The target was a BetI-type transcriptional repressor C-terminal domain-containing protein.

Target sequence: MLPLRPDARATSRMNAAYVLEAMHDPTLQRQVGIGLREGRAMVGRLIRQALEDGHMPADRDPDIETDLILALTGFATLIELDVVEPQAALAAIDQHLDRLFRPAA

Starting minibinder: EKPPSKARRVIRLFLKAFLEIQSLFPSLFPDIRKRIRERKKRGEKKEDAKKEFKRILFNAFVNFFNTIFDIFEEALKR

Computed backbone of the complex, before any changes:
Amino acid sequence: MLPLRPDARATSRMNAAYVLEAMHDPTLQRQVGIGLREGRAMVGRLIRQALEDGHMPADRDPDIETDLILALTGFATLIELDVVEPQAALAAIDQHLDRLFRPAA
Amino acid sequence: EKPPSKARRVIRLFLKAFLEIQSLFPSLFPDIRKRIRERKKRGEKKEDAKKEFKRILFNAFVNFFNTIFDIFEEALKR
């Protein structure tokens, strides 16, 4: 696991320029979109399986919950722009996941 | 505490990989702006430098997503 340290954050800010440059290229945007669509499918399968297994409330909409999980990837941009500390992003993610998933029996 | 569900664990790994994408940049997203500037200084055409830039970034993102999905596949085996 890569540590989330101040040194790592400084390196990440330099690399943010490359990510922002990439988001202006339509061909690269399409490739990133393909990867994200595949990620959505994988998260969706995990969400549906957890719902079937009784690991989350039965009244949850699996498509909505999947897309809420995908929205959390946006913390990467906030961390790169130094709006959110990495540890705060992880805490928010963990709190959301704890509220969504019941502990395994 | 009971152990977290498989879904929670794997989804957390997925999200964490995105939070750490920038710290992996030296190996996944090389310093493309510097390389393009050096090619321009050597008199290479601007369009050729843009094509090289796009190709390198495209391959870097392909490698990133392949790495993420390899992690998914391994975690799903467990």
């Amino acid at each position: 696991m890569l540590p989330l340290r101040p040194d790592a954050r400084a390196t990440s800010r330099m690399n943010a320029a490359y990510v922002l440059e990439a988001m202006h290229d339509p061909t690269l945007q399409r490739q990133v979109g393909i990867g994200l669509r595949e990620g959505r499918a994988m998260v969706g399968r995990l969400i549906r399986q957890a719902l079937e297994d009784g690991h989350m409330p039965a009244d949850r909409d699996p498509d909505i919950e999947t897309d809420l999980i995908l929205a959390l990837t946006g913390f990467a941009t906030l961390i790169e722009l130094d709006v959110v500390e990495p540890q705060a992003a992880l805490a928010a993610i963990d709190q959301h996941l704890d509220r969504l998933f019941r502990p395994a029996a | 505490e009971k152990p977290p569900s498989k879904a929670r664990r794997v989804i957390r790994l997925f999200l964490k990989a995105f939070l750490e994408i920038q710290s992996l940049f030296p190996s996944l997203f090389p310093d493309i702006r510097k390389r393009i500037r050096e090619r321009k200084k050597r008199g290479e055409k601007k369009e050729d430098a843009k094509k090289e830039f796009k190709r390198i970034l495209f391959n870097a993102f392909v490698n990133f997503f392949n790495t993420i999905f390899d992690i998914f596949e391994e975690a799903l085996k467990r």

All structures and outcomes here were computational predictions, and none was measured in a lab.

The first mutant had glutamate in place of Leu15 and leucine in place of Phe69, and its predicted binding was far weaker than the starting design's. Leu15, on the binder's first helix, had rested against target Ile69, Leu72, Thr73 and Ile93, while Phe69, on the second, had covered target Gly35, Glu38 and Met42. The mutant could not be placed reliably. Burying a charge among hydrophobic residues was a likely cause, though losing the ring may also have mattered.

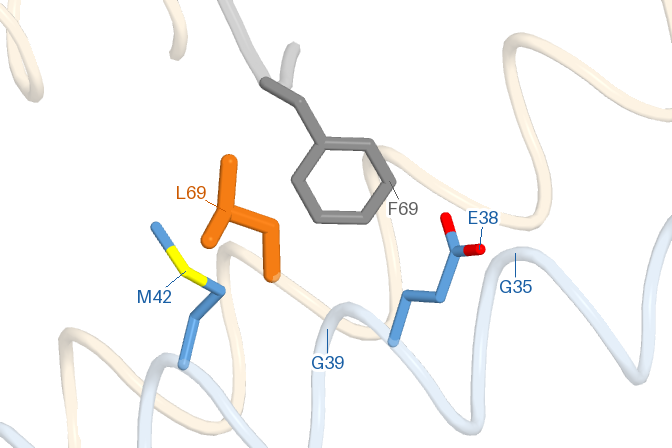
Leucine in place of Phe69, overlaid on the earlier pose by target Gly35, Glu38 and Met42, with the old side chain gray, the new one orange and target residues blue. Dashes in these pictures mark polar contacts in a single prediction; the text follows the consensus of the predictions, so the two can differ.

With leucine in place of Glu20 and lysine in place of Phe61, predicted affinity fell sharply. Glu20 had only grazed target Leu2, whereas Phe61 had lain against target Leu28 and Val32. No dependable pose emerged, plausibly because that greasy patch offered nothing to offset lysine's charge.

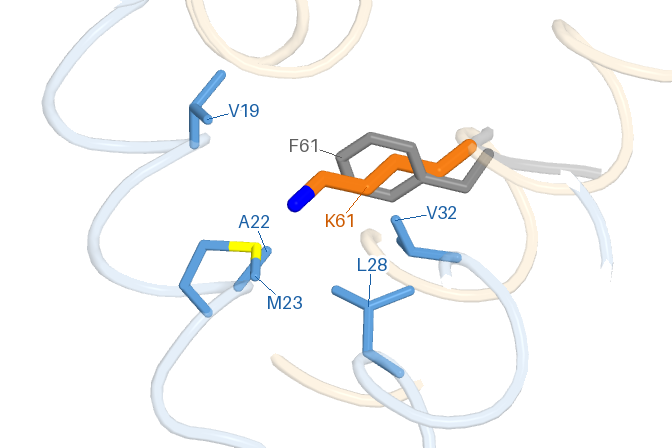
Lysine in place of Phe61, overlaid on the earlier pose near target Leu28 and Val32.

Methionine in place of Ile11, together with alanine in place of Phe65, was expected to reduce affinity greatly. Ile11 had nestled among target Val43, Leu46, Ile47, Ile69 and Phe101, and Phe65 had covered target Gly35 and Leu36. The binding mode became uncertain. Methionine's flexibility, the gap left by alanine, or both could have been responsible.

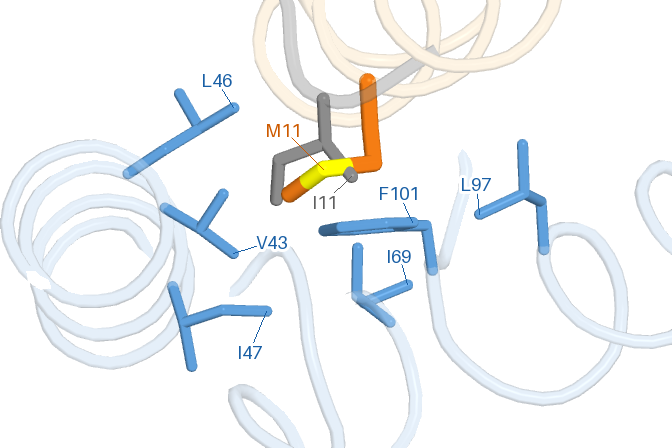
Methionine in place of Ile11, among target Val43, Leu46, Ile47, Ile69 and Phe101.

A mutant with lysine in place of both Glu20 and Phe65 was inferior by the score. It too lacked a trustworthy pose. Since Glu20 had hardly met the target, the likelier cause was again removal of the ring over target Gly35 and Leu36, where glycine's lack of a side chain left room for a broad, flat group.

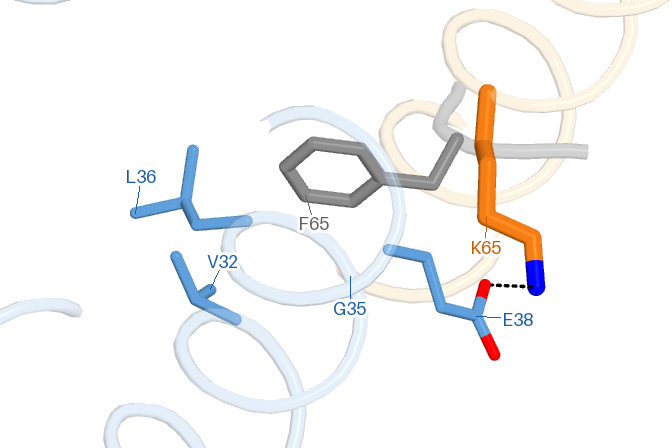
Lysine in place of Phe65, beside target Val32, Gly35 and Leu36.

Isoleucine in place of Ser5 and histidine in place of Phe18 left predicted affinity about the same. In the binder's opening loop, Ile5 kept serine's contact with target His55 and added target Phe101 and Arg102. His18 still touched target Thr73 but no longer target Leu36. Gains and losses may have cancelled, and the starting design remained the running best.

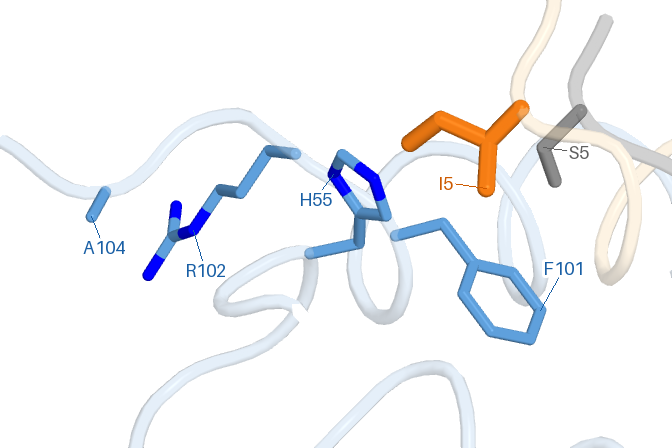
Isoleucine in place of Ser5, near target His55, Phe101 and Arg102.

Predicted binding was weaker with tryptophan in place of Leu24 and aspartate in place of Phe25. Leu24 had made no lasting contact, and Phe25 had leaned on target Asn15. The mutant had no reliable pose, and those sparse contacts did not explain the decline.

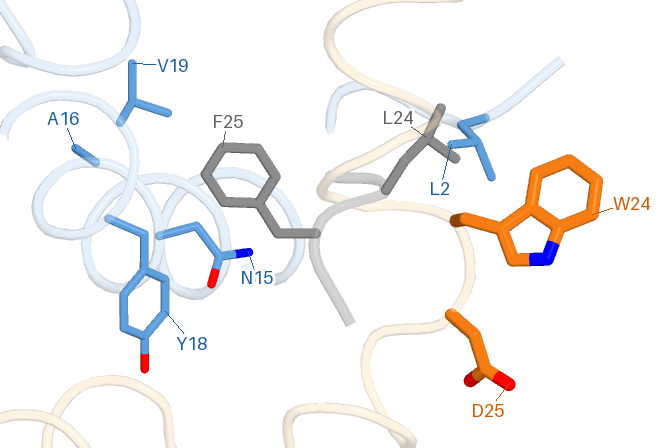
Tryptophan in place of Leu24 and aspartate in place of Phe25, overlaid on the earlier pose near target Leu2, Asn15 and Tyr18.

Asparagine in place of Gln22, with methionine in place of Phe25, was roughly equal to the running best by the score and was not kept. Asn22 hydrogen-bonded to target Glu80, which glutamine had simply rested against, while Met25 let go of target Asn15. The ring at binder position 25 thus seemed dispensable.

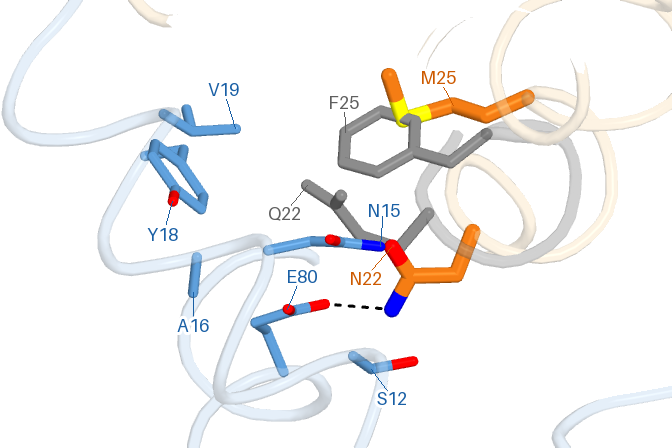
Asparagine in place of Gln22 and methionine in place of Phe25, with target Asn15 and Glu80.

With tyrosine in place of Phe18 and lysine in place of Pro30, predicted affinity rose. Binder Tyr18 stayed on target Thr73 but left target Leu36, and neither residue at position 30 touched the target steadily. Elsewhere, binder Gln22 gained target Ala76, while binder Leu15 and Leu19 lost some packing. The contacts gave no clear explanation, though removing a proline may have steadied the first helix. This mutant became the running best.

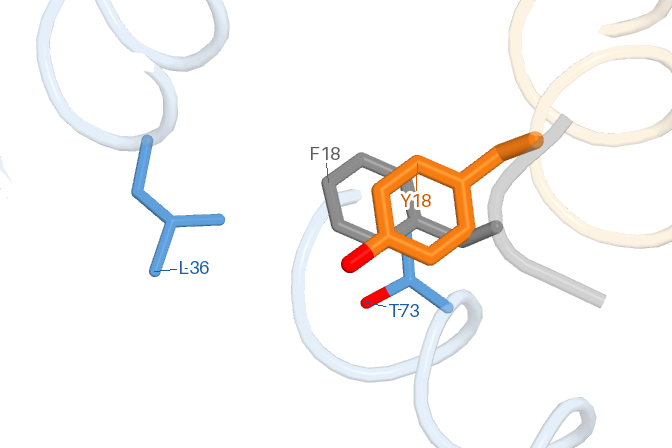
Tyrosine in place of Phe18, beside target Leu36 and Thr73.

Leucine in place of Arg8 and histidine in place of Phe72 made a mutant far inferior by the score. Arg8 had formed salt bridges with target Asp94 and Asp98 and lain along target Leu97 and Phe101, while Phe72 had pressed on target Met42 and Leu46. No convincing pose remained. Leucine could not pair with the acids and histidine was more polar than phenylalanine, so either may have hurt.

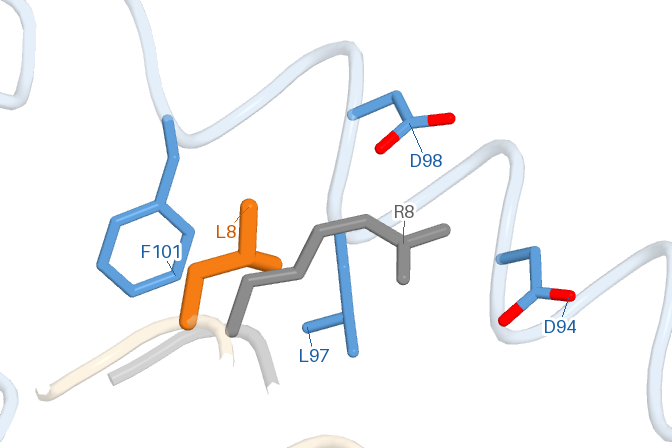
Leucine in place of Arg8, near target Asp94, Leu97, Asp98 and Phe101.

Phenylalanine in place of Leu24, combined with tryptophan in place of Phe72, was expected to reduce affinity. Binder position 24 still had no stable partner, and Trp72 kept target Met42 and Leu46 while adding Val43. The wider contact did not account for the loss; perhaps the larger ring fitted awkwardly.

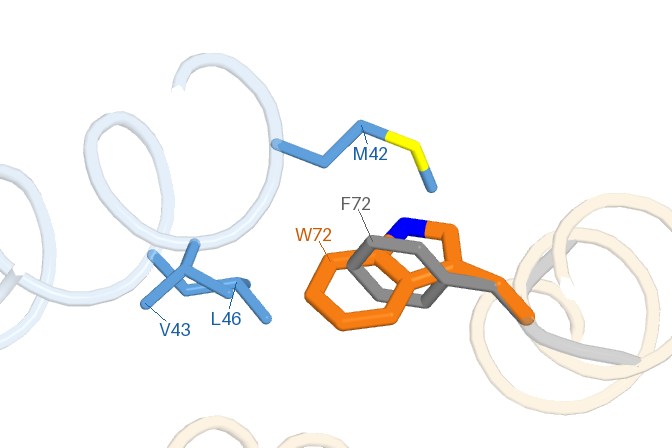
Tryptophan in place of Phe72, against target Met42, Val43 and Leu46.

Predicted affinity fell with phenylalanine in place of binder Tyr18 and glycine in place of Pro26. The binder shifted, and the restored Phe18 touched target Ala76 as well as Thr73. Pro26 had brushed target Asn15 and Glu80, whereas glycine made no consistent contact. The result fitted a preference for tyrosine, but flexible glycine could equally have loosened the helix.

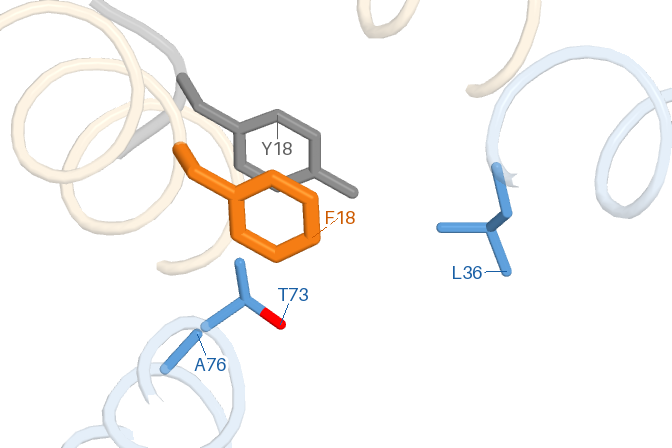
Phenylalanine in place of binder Tyr18, near target Leu36, Thr73 and Ala76.

Leucine in place of Ile11 and isoleucine in place of Leu19 gave stronger predicted binding. Leu11 retained target Val43, Leu46, Ile69 and Phe101 but not Ile47, and Ile19 retained target Ala76 but not Phe75. Binder Leu15 regained target Thr73. Both mutations preserved size and hydrophobicity, so altered branching may have seated the helix better. Both were carried into the running best.

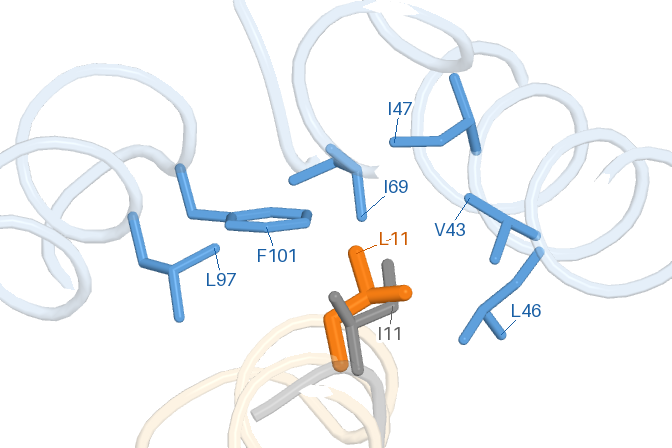
Leucine in place of Ile11, among target Val43, Leu46, Ile69 and Phe101.

With aspartate in place of Arg12 and leucine in place of Phe25, predicted affinity fell steeply. Arg12's salt bridge to target Asp94 gave way to two neighbouring negative charges. The binder moved, its Lys50 losing a salt bridge to target Glu21 and its Phe53 leaving target Tyr18 and Ala22. Position 25 had no steady contact before or after, making repulsion the likelier cause.

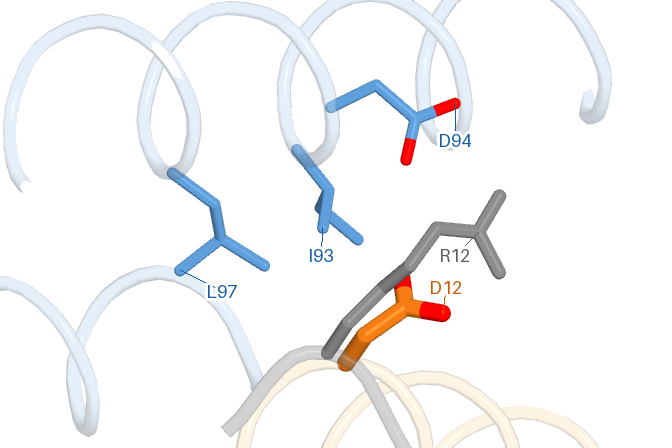
Aspartate in place of Arg12, beside target Ile93, Asp94 and Leu97.

A mutant carrying isoleucine in place of both Ala7 and Phe69 was greatly inferior by the score. Ile7 added target Gln49 and Ala50 to alanine's contacts with target Leu46 and Phe101, but binder Leu11 lost target Val43. Phe69 had spanned target Gly35, Glu38, Gly39 and Met42, whereas its replacement scarcely reached Glu38. Uncovering that shallow surface probably hurt, and crowding at position 7 may have contributed.

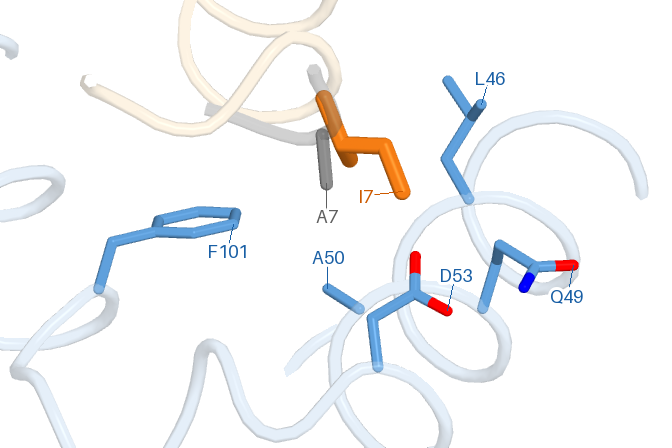
Isoleucine in place of Ala7, near target Leu46, Gln49, Ala50 and Phe101.

Predicted binding was essentially unchanged with tryptophan in place of Gln22 and isoleucine in place of Lys50. Trp22 met target Ala76 as glutamine had. Ile50 stayed on target Tyr18 but gave up the salt bridge to target Glu21, suggesting that the bridge was minor or its loss offset. Neither mutation was kept.

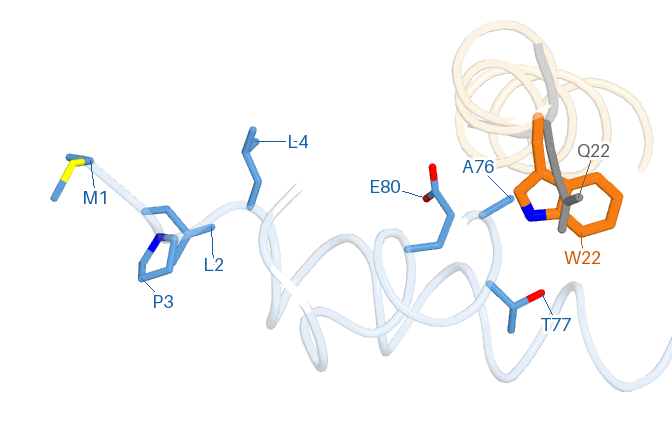
Tryptophan in place of Gln22, near target Ala76, Thr77 and Glu80.

Phenylalanine in place of Arg33 and valine in place of Ala49 were together expected to enhance affinity. Phe33 kept arginine's contact with target Asn15 and added target Tyr18. From the second helix, Val49 settled against the same tyrosine, which alanine had only skimmed. Enclosing that ring with nonpolar groups plausibly helped, though neither mutation was tested alone. The pair joined the running best.

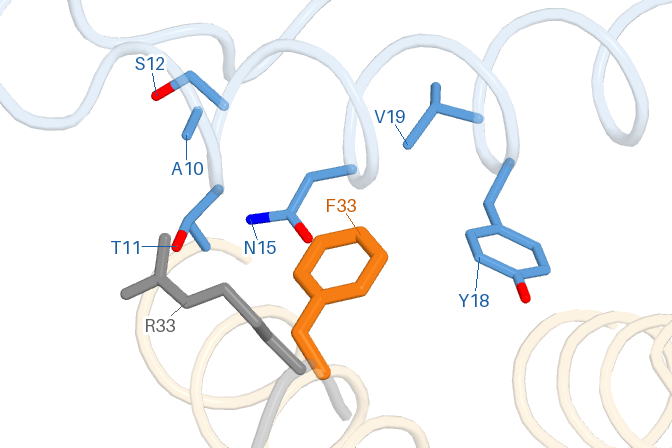
Phenylalanine in place of Arg33, beside target Asn15 and Tyr18.

Lysine in place of Pro3 and glycine in place of Val62 made little difference to predicted affinity and were not retained. Binder position 3 had no regular contact either way. Gly62 lost most of valine's packing against target Gln31, but the backbone of binder Phe58 gained a hydrogen bond to that residue, perhaps compensating.

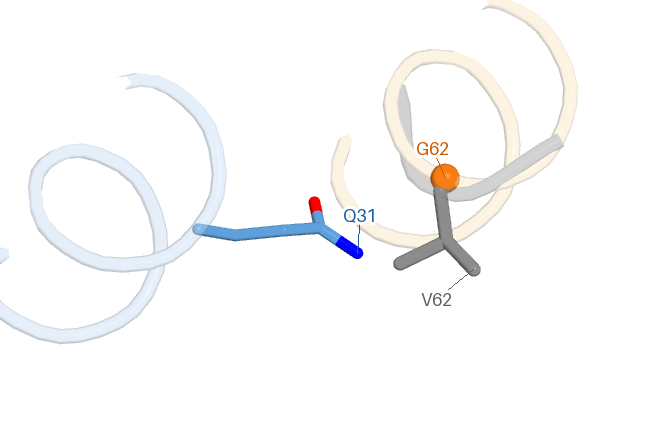
Glycine in place of Val62, next to target Gln31.

With arginine in place of Ser5 and isoleucine in place of Phe69, predicted binding was much weaker. Arg5 lost target His55, which binder Pro3 and Pro4 took up. The isoleucine reached target Glu38 and Met42 but left target Gly35 and Gly39 uncovered. Every mutant lacking Phe69 had fared far worse, which implicated the ring, although each carried a second mutation.

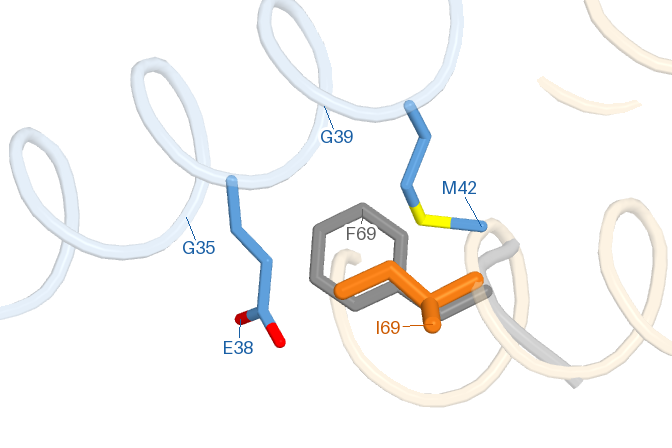
Isoleucine in place of Phe69, by target Gly35, Glu38, Gly39 and Met42.

The overall best design was far superior to the start by the score. It carried leucine in place of Ile11, tyrosine in place of Phe18, isoleucine in place of Leu19, lysine in place of Pro30, phenylalanine in place of Arg33 and valine in place of Ala49.

Final sequence: EKPPSKARRVLRLFLKAYIEIQSLFPSLFKDIFKRIRERKKRGEKKEDVKKEFKRILFNAFVNFFNTIFDIFEEALKR

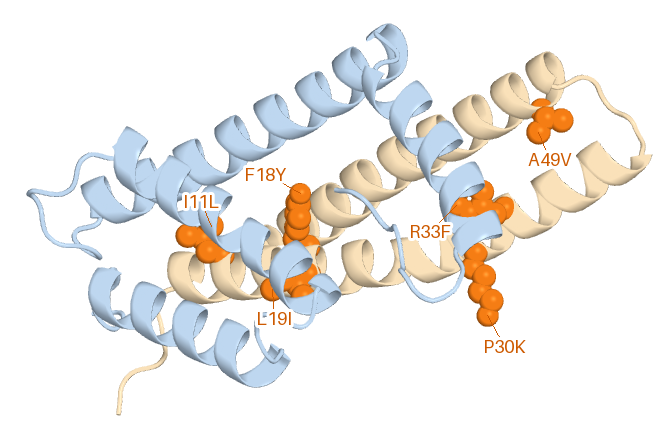
The whole final complex, with the target pale blue, the binder pale orange and side chains that differ from the start as orange spheres.

Overall, the predictions favored a binder with two helices presenting a long hydrophobic face. On the first helix, they favored aliphatic side chains at 11, 15 and 19, facing the target surface from Val43 and Leu46 to Ile69 and Ala76, and arginines at 8 and 12 by the target's acidic Asp94 and Asp98 patch. On the second, they favored phenylalanines at 61, 65, 69 and 72, running from target Leu28 across Gly35 and Gly39 to Met42 and Leu46. Gains, always from paired mutations, came with changed branching at binder positions 11 and 19, tyrosine at 18 alongside lysine at 30, and nonpolar residues at 33 and 49 around target Tyr18.

Binder positions 22, 50 and 62 appeared more tolerant. The predictions disfavored mutants that put a charge into the hydrophobic face at 15, 61 or 65, removed either interface arginine at 8 or 12, or exchanged the phenylalanines at 65, 69 and 72 for smaller, more polar or, at 72, bulkier side chains.